# Shaping a minibinder for an HK97 gp10 family phage protein

We start with an 89-residue minibinder that lays one strand alongside a strand of its target and rests two helices against the target's helices. That target is an HK97 gp10 family phage protein from Anaerovibrio, possibly just one domain of it.

Target: MAKQKFLDNTTLKLISEKVSEKTKEALKESAELLVNEAKSRCPVDSGRLRDSIHAVKRKGGVKYQVVADAKDDQGRYYGRIVEYSPKINRPFMYPAMDSLREQIKDKLINAVRDGLKR

Starting binder: EDEDEDEDEDEDEDEDIKYRKYNDGDVNIVYIQSKKGPRIYLGYYGEKLIEKQIKEAYPGKDVSDESKENLLKIILKKNFYPIPVKPIQ

Predicted complex (target, then binder):
């Protein structure tokens, strides 16, 4: 197949929109993968904490956060202690991300490649 | 649900201690310590990834250099959130 030597403005916009769509979709899917993996690792006796694990769409979907923001009965956030405390020593979010890093990296890179395909 | 609408009000500066870690120059995976709990940011990083993919998709002179440059700028503007690489020494 012969390729064009020049892309007109309409074609450039269509390509950029496809890349944007593919990358936003991949970010959403990656955030969902992380949510599920973090839930599977979350301590069993912390059902409230596990249920609080969720994805937050930022900047129109070009950035996602995955958070665990459960509060105890006094309104205090305790996921920090579960994750970071050496006394408790039951991290779940960071190990989940570590286990998925290559899979997510590949998904995000492939989304750019897919968006650029003619 | 109520926090989904604060996309432009991402106030990371009020968080406790931020810990940042990249995979490399391709994507942003940032591990953040937050007062509200553990937090992971996911996003795209840097123009080198996009530039490389454009060159691979349109090798040689198949697409003018000006078109590649314009495509890169448009994609970066829509798809990357700048995250400080070196926030504080």
């Amino acid at each position: 197949m012969a390729k064009q030597k020049f892309l007109d403005n309409t074609t450039l916009k269509l390509i950029s929109e496809k890349v944007s769509e593919k990358t936003k979709e991949a970010l959403k899917e990656s955030a969902e993968l992380l949510v599920n993996e973090a839930k599977s690792r979350c301590p069993v006796d912390s059902g409230r904490l596990r249920d609080s694990i969720h994805a937050v769409k930022r900047k129109g979907g070009v950035k996602y956060q995955v958070v665990a923001d459960a509060k105890d009965d006094q309104g205090r956030y305790y996921g920090r202690i579960v994750e970071y405390s050496p006394k408790i020593n039951r991290p779940f979010m960071y190990p989940a991300m570590d286990s998925l890093r290559e899979q997510i990296k590949d998904k995000l890179i492939n989304a750019v490649r897919d968006g650029l395909k003619r | 649900e109520d926090e989904d609408e604060d996309e432009d009000e991402d106030e990371d500066e009020d968080e406790d201690i931020k810990y940042r870690k990249y995979n490399d120059g391709d994507v942003n995976i940032v591990y953040i310590q937050s007062k509200k709990g553990p937090r992971i940011y996911l996003g795209y990083y840097g123009e080198k990834l996009i530039e490389k993919q454009i060159k691979e998709a349109y090798p040689g002179k198949d697409v003018s250099d000006e078109s590649k440059e314009n495509l890169l700028k448009i994609i970066l503007k829509k798809n990357f959130y700048p995250i400080p690489v070196k926030p504080i020494q």

Binder Ile40 and Leu42 pair their backbones with target Val66 and Tyr64, while a binder loop pairs with target Lys5. Every structure and binding outcome here is computed rather than measured.

## I40K/K78A

Binder Ile40 nestles against target Leu34, Met93, Tyr94 and Met97, while Lys78 grazes target Ser16 and Glu17. Against the starting design, predicted binding is far worse. The pose changes: Lys40 holds no steady contact, and Ala78 meets target Thr23 and Leu27. A charge probably suits that greasy patch poorly, though neither swap is tested alone.

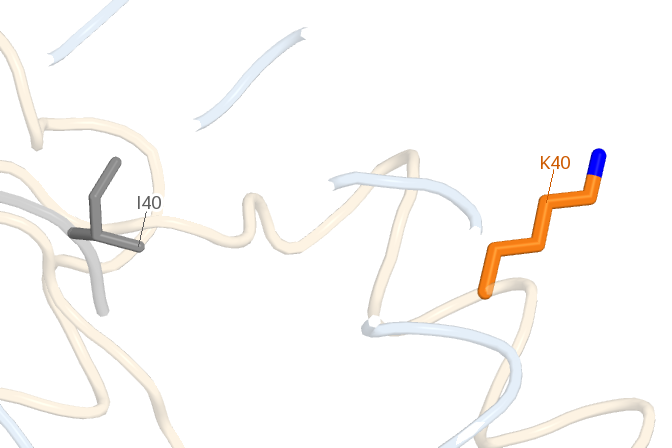
I40K, with the old binder overlaid on the new pose, old side chain gray, new one orange, and no target residue (otherwise blue) near enough to draw. The close-ups each come from a single predicted structure, whose polar contacts are dashed; a bond that most other predictions lack is treated as absent in the text.

## G43A

Binder Gly43 brushes target Leu27, Val62 and Leu108. With this candidate, binding is expected to stay level. Ala43 touches target Lys63, so a methyl group apparently fits, but we keep the starting design.

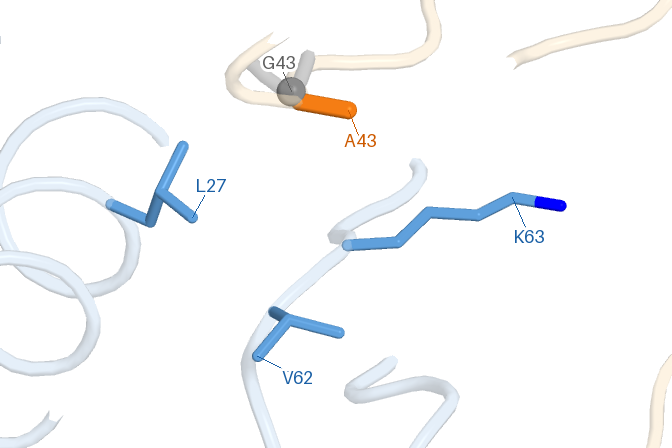
G43A beside target Leu27, Val62 and Lys63.

## Y41W/V63L

Binder Tyr41 lies against target Lys63 and Gln65, hydrogen-bonding to the latter, and Val63 touches target Leu7. When both swaps are modeled, the complex is about as stable, and neither is kept. The packing survives without that hydrogen bond, suggesting the bond is dispensable.

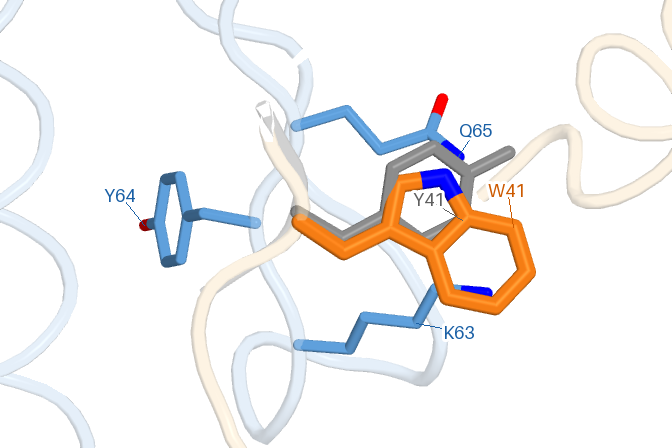
Y41W beside target Lys63, Tyr64 and Gln65.

## Y44S

Binder Tyr44 contacts target Thr23, Leu27, Leu108 and Val112, and hydrogen-bonds to the Leu108 backbone. With this swap, predicted affinity is gained, giving us a new running best. Ser44 only skims the target, but binder Tyr45 now hydrogen-bonds to target Thr23, and binder Asp26 forms a salt bridge with target Lys105. Removing the ring may let its neighbor settle into much the same spot.

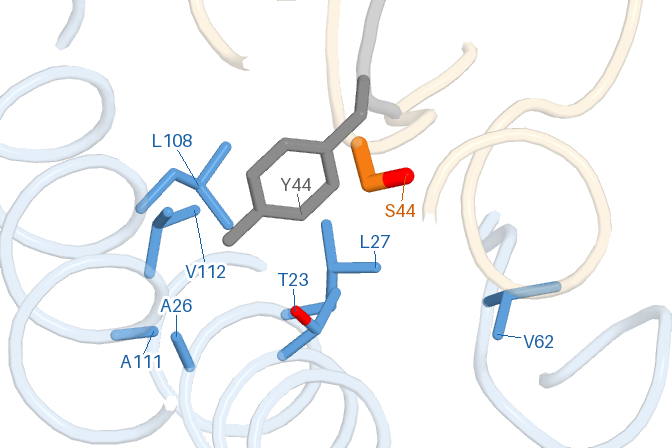
Y44S among target Thr23, Leu27, Val62, Leu108 and Val112.

## Y45L/N79I

Binder Tyr45 now sits against target Thr23, Leu108 and Val112, and Asn79 against target Ser20. Versus the running best, the predicted advantage goes to the candidate, so both swaps carry forward. Leu45 gives up tyrosine's hydrogen bonds and covers target Leu108, Ile109 and Val112, while Ile79 reaches target Ser20, Thr23 and Val62. Better nonpolar packing is a plausible reason, from either swap or both.

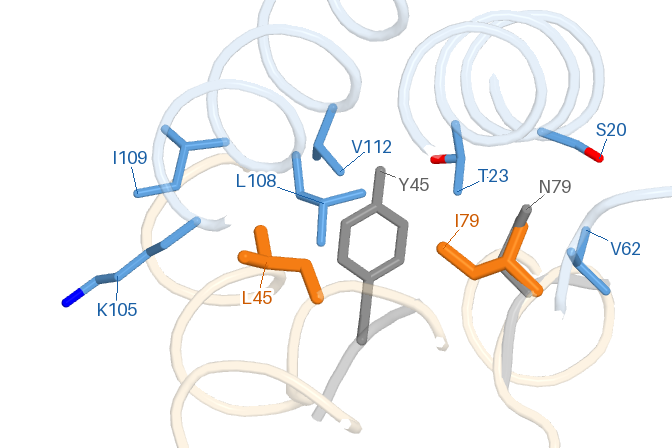
Y45L/N79I with target Ser20, Thr23, Val62, Leu108, Ile109 and Val112.

## L49K/I54F

Binder Leu49 grazes target Lys105 and Ile109, and Ile54 leans on target Leu116. Binding is expected to fall sharply relative to the running best. The pose shifts, with Phe54 against target Leu12, Ile15, Ser16 and Leu116, and Lys49 without a steady partner. The ring may displace the helix, or the lysine may be unwelcome near target Lys105.

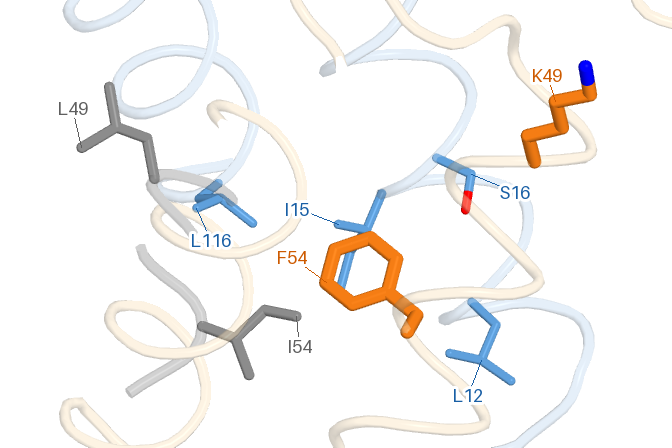
L49K/I54F, with the old binder overlaid on the new pose, near target Leu12, Ile15, Ser16 and Leu116.

## K36L/L42E

Binder Lys36 touches target Tyr77, and Leu42 tucks against target Ser30, Ala31 and Met97. Once modeled, this complex is strongly destabilized. No reliable pose emerges, so we cannot read new contacts. Burying a carboxylate at position 42 is a likely cost, although K36L may contribute.

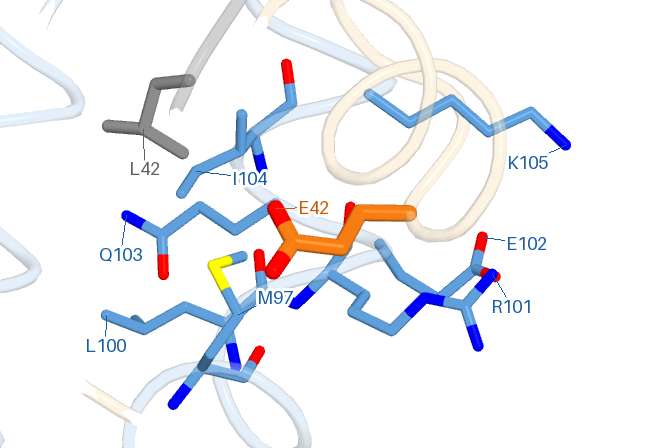
L42E, overlaid on the earlier design's pose, near target Met97, Arg101, Ile104 and Lys105.

## S64D/L71E

Binder Ser64 touches target Gln4 and pairs with the target's Lys5 backbone, while Leu71 rests on target Leu12 and Ile15. As a result of these swaps, much predicted affinity is lost. Asp64 drops the backbone pairing, and Glu71 retains only target Leu12. The loosened loop, a charge on a nonpolar surface, or both could be responsible.

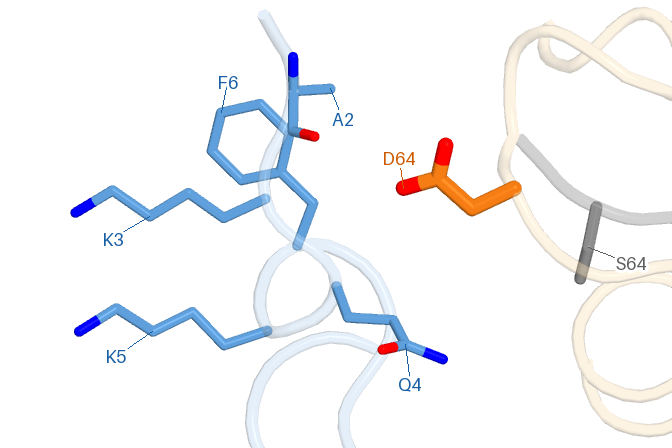
S64D beside target Ala2 through Phe6.

## L45V/E56A

Binder Leu45 covers target Leu108, Ile109 and Val112, while Glu56 just reaches target Arg113. The predicted advantage lies heavily with the running best. In a shifted pose, Val45 merely brushes target Val62, and Ala56 meets target Lys5, Phe6 and Leu7. Valine may be too short for leucine's patch, though we cannot separate the swaps.

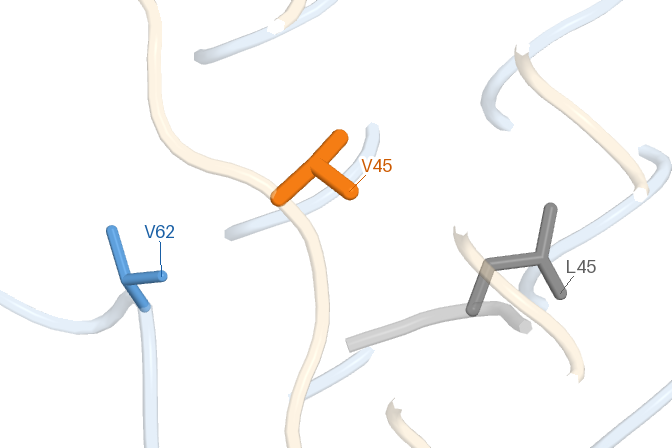
L45V, with the old binder overlaid on the new pose, near target Val62.

## S67D

Binder Ser67 touches target Leu7 and hydrogen-bonds to its backbone. Binding is expected to hold level, so the running best stands. Asp67 keeps the contact but loses the bond, which apparently contributes little.

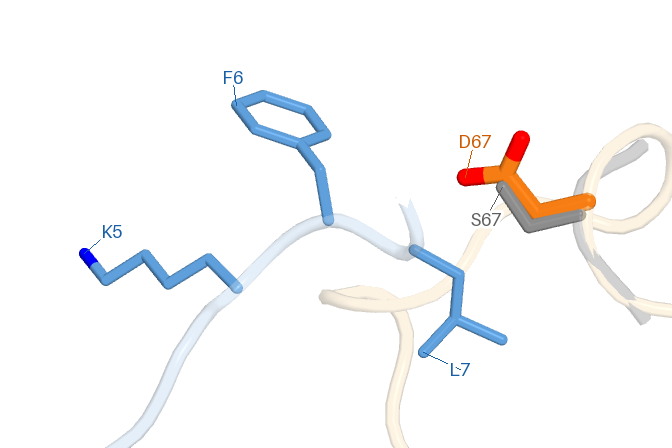
S67D beside target Lys5, Phe6 and Leu7.

## D62E/V63L

Binder Asp62 pairs backbones with target Lys5, and Val63 sits on target Leu7. The modeled complex is essentially unaffected in stability, and neither swap stays. Glu62 loses the pairing, while Leu63 touches target Lys5 as well as Leu7, perhaps compensating.

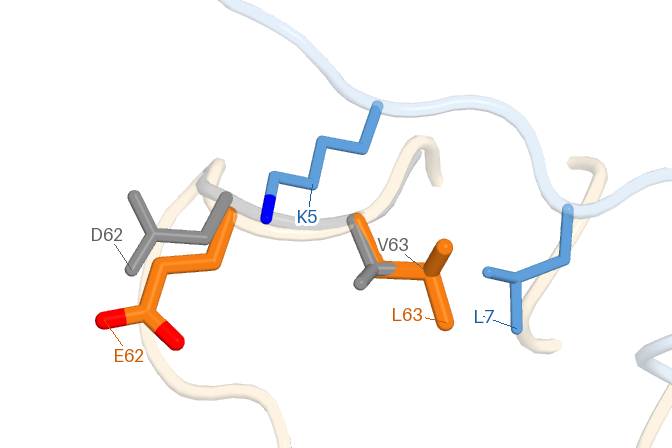
D62E/V63L beside target Lys5 and Leu7.

## L42Q/Y81K

Binder Leu42 contacts target Ser30, Ala31 and Met97, and Tyr81 contacts target Lys59 and Val62. Predicted affinity is neither gained nor lost, leaving the running best in place. Gln42 turns to target Leu27 and preserves the strand pairing, while Lys81 keeps tyrosine's partners. Position 42 seems to tolerate an uncharged polar group.

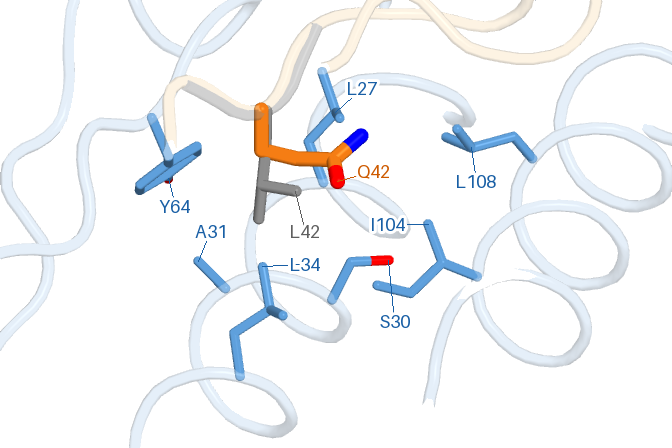
L42Q among target Leu27, Ser30, Ala31, Leu34 and Tyr64.

## I32L/L71A

The backbone of binder Ile32 hydrogen-bonds to target Tyr94, and Leu71 lies on target Leu12 and Ile15. Against the running best, the prediction is a tie, and we keep neither swap. Leu32 bonds to target Tyr84 instead, and Ala71 hardly reaches target Leu12. So the S64D/L71E penalty probably reflects added charge or the disturbed loop more than the missing leucine.

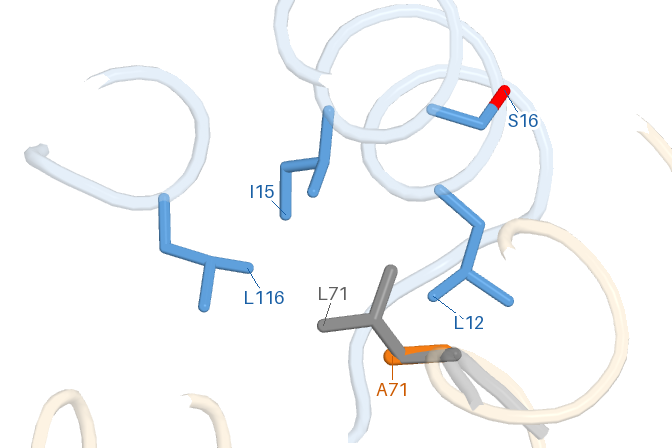
L71A near target Leu12, Ile15, Ser16 and Leu116.

## D26Y/I54Y

Binder Asp26 forms its salt bridge with target Lys105, and Ile54 touches target Leu116. With this candidate, binding is expected to drop steeply. Tyr26 lies against target Lys105 and Ile109 without the charge pairing, and Tyr54 finds no lasting contact. Either loss could matter.

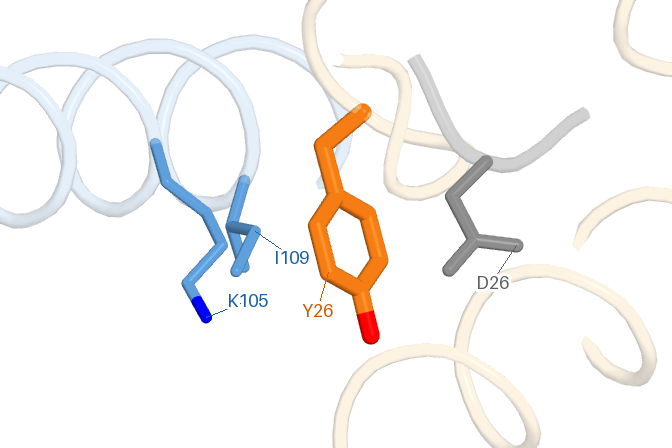
D26Y, with the old binder overlaid on the new pose, beside target Lys105 and Ile109.

## Y22F/L42M

Binder Tyr22 grazes target Arg101, and Leu42 still meets target Ser30, Ala31 and Met97. When these swaps are modeled, the complex is stabilized, and both join the running best. Phe22 engages target Tyr94, Met97, Asp98 and Arg101. Met42 keeps the strand pairing and contacts target Ser30, Ala31 and Leu34. Shedding a hydroxyl may help the ring bury itself, and flexible methionine may fit better, but neither earns separate credit.

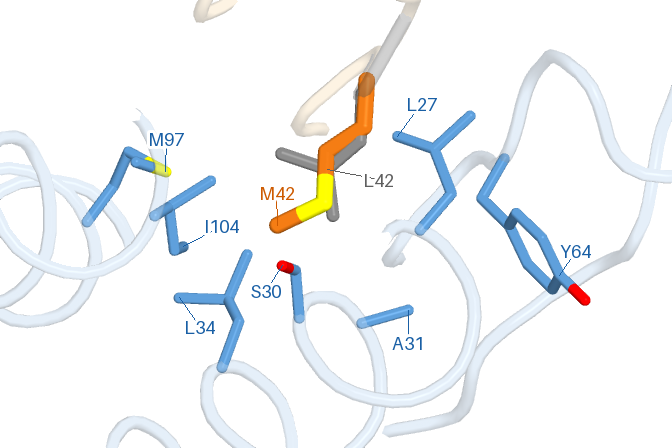
L42M among target Ser30, Ala31, Leu34, Tyr64 and Met97.

## E7Y

Binder Glu7 touches target Val56, and its backbone hydrogen-bonds to target Arg58. Predicted affinity is about unchanged, so glutamate stays. Tyr7 retains only the backbone bond, suggesting this side chain matters little.

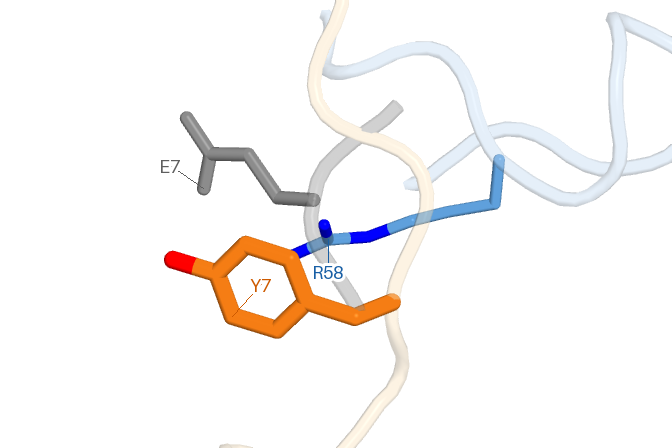
E7Y beside target Arg58.

## What this target wants

The overall best carries Y22F/L42M/Y44S/Y45L/N79I. It is predicted to bind far better than the start, with a confidently modeled interface.

Final binder: EDEDEDEDEDEDEDEDIKYRKFNDGDVNIVYIQSKKGPRIYMGSLGEKLIEKQIKEAYPGKDVSDESKENLLKIILKKIFYPIPVKPIQ

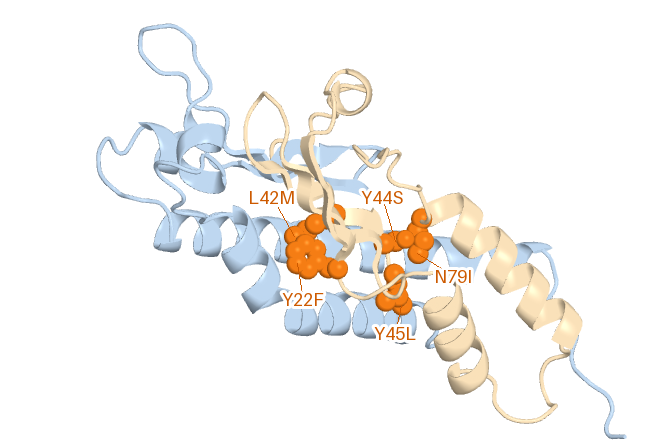
The final complex, with the target pale blue, the binder pale orange and the changed side chains as orange spheres.

The predictions favor a binder strand paired with target Tyr64 and Val66, carrying nonpolar Ile40 and an uncharged residue at 42. Leucine, glutamine and methionine all appear acceptable there, with methionine in the best design. They also favor small Ser44 next to Leu45, which covers target Leu108, Ile109 and Val112. Binder Phe22 and Ile79 extend the nonpolar packing, and Asp26 supplies a negative charge opposite target Lys105. Individual side-chain hydrogen bonds from binder positions 41 and 67 seem expendable.

The predictions disfavor candidates with lysine at binder position 40, glutamate at 42 or 71, an aromatic ring at 54, or valine at 45. Each of those warnings comes from paired swaps and remains an inference. Together they suggest keeping charge off this target's nonpolar patches and matching each side chain to the room available.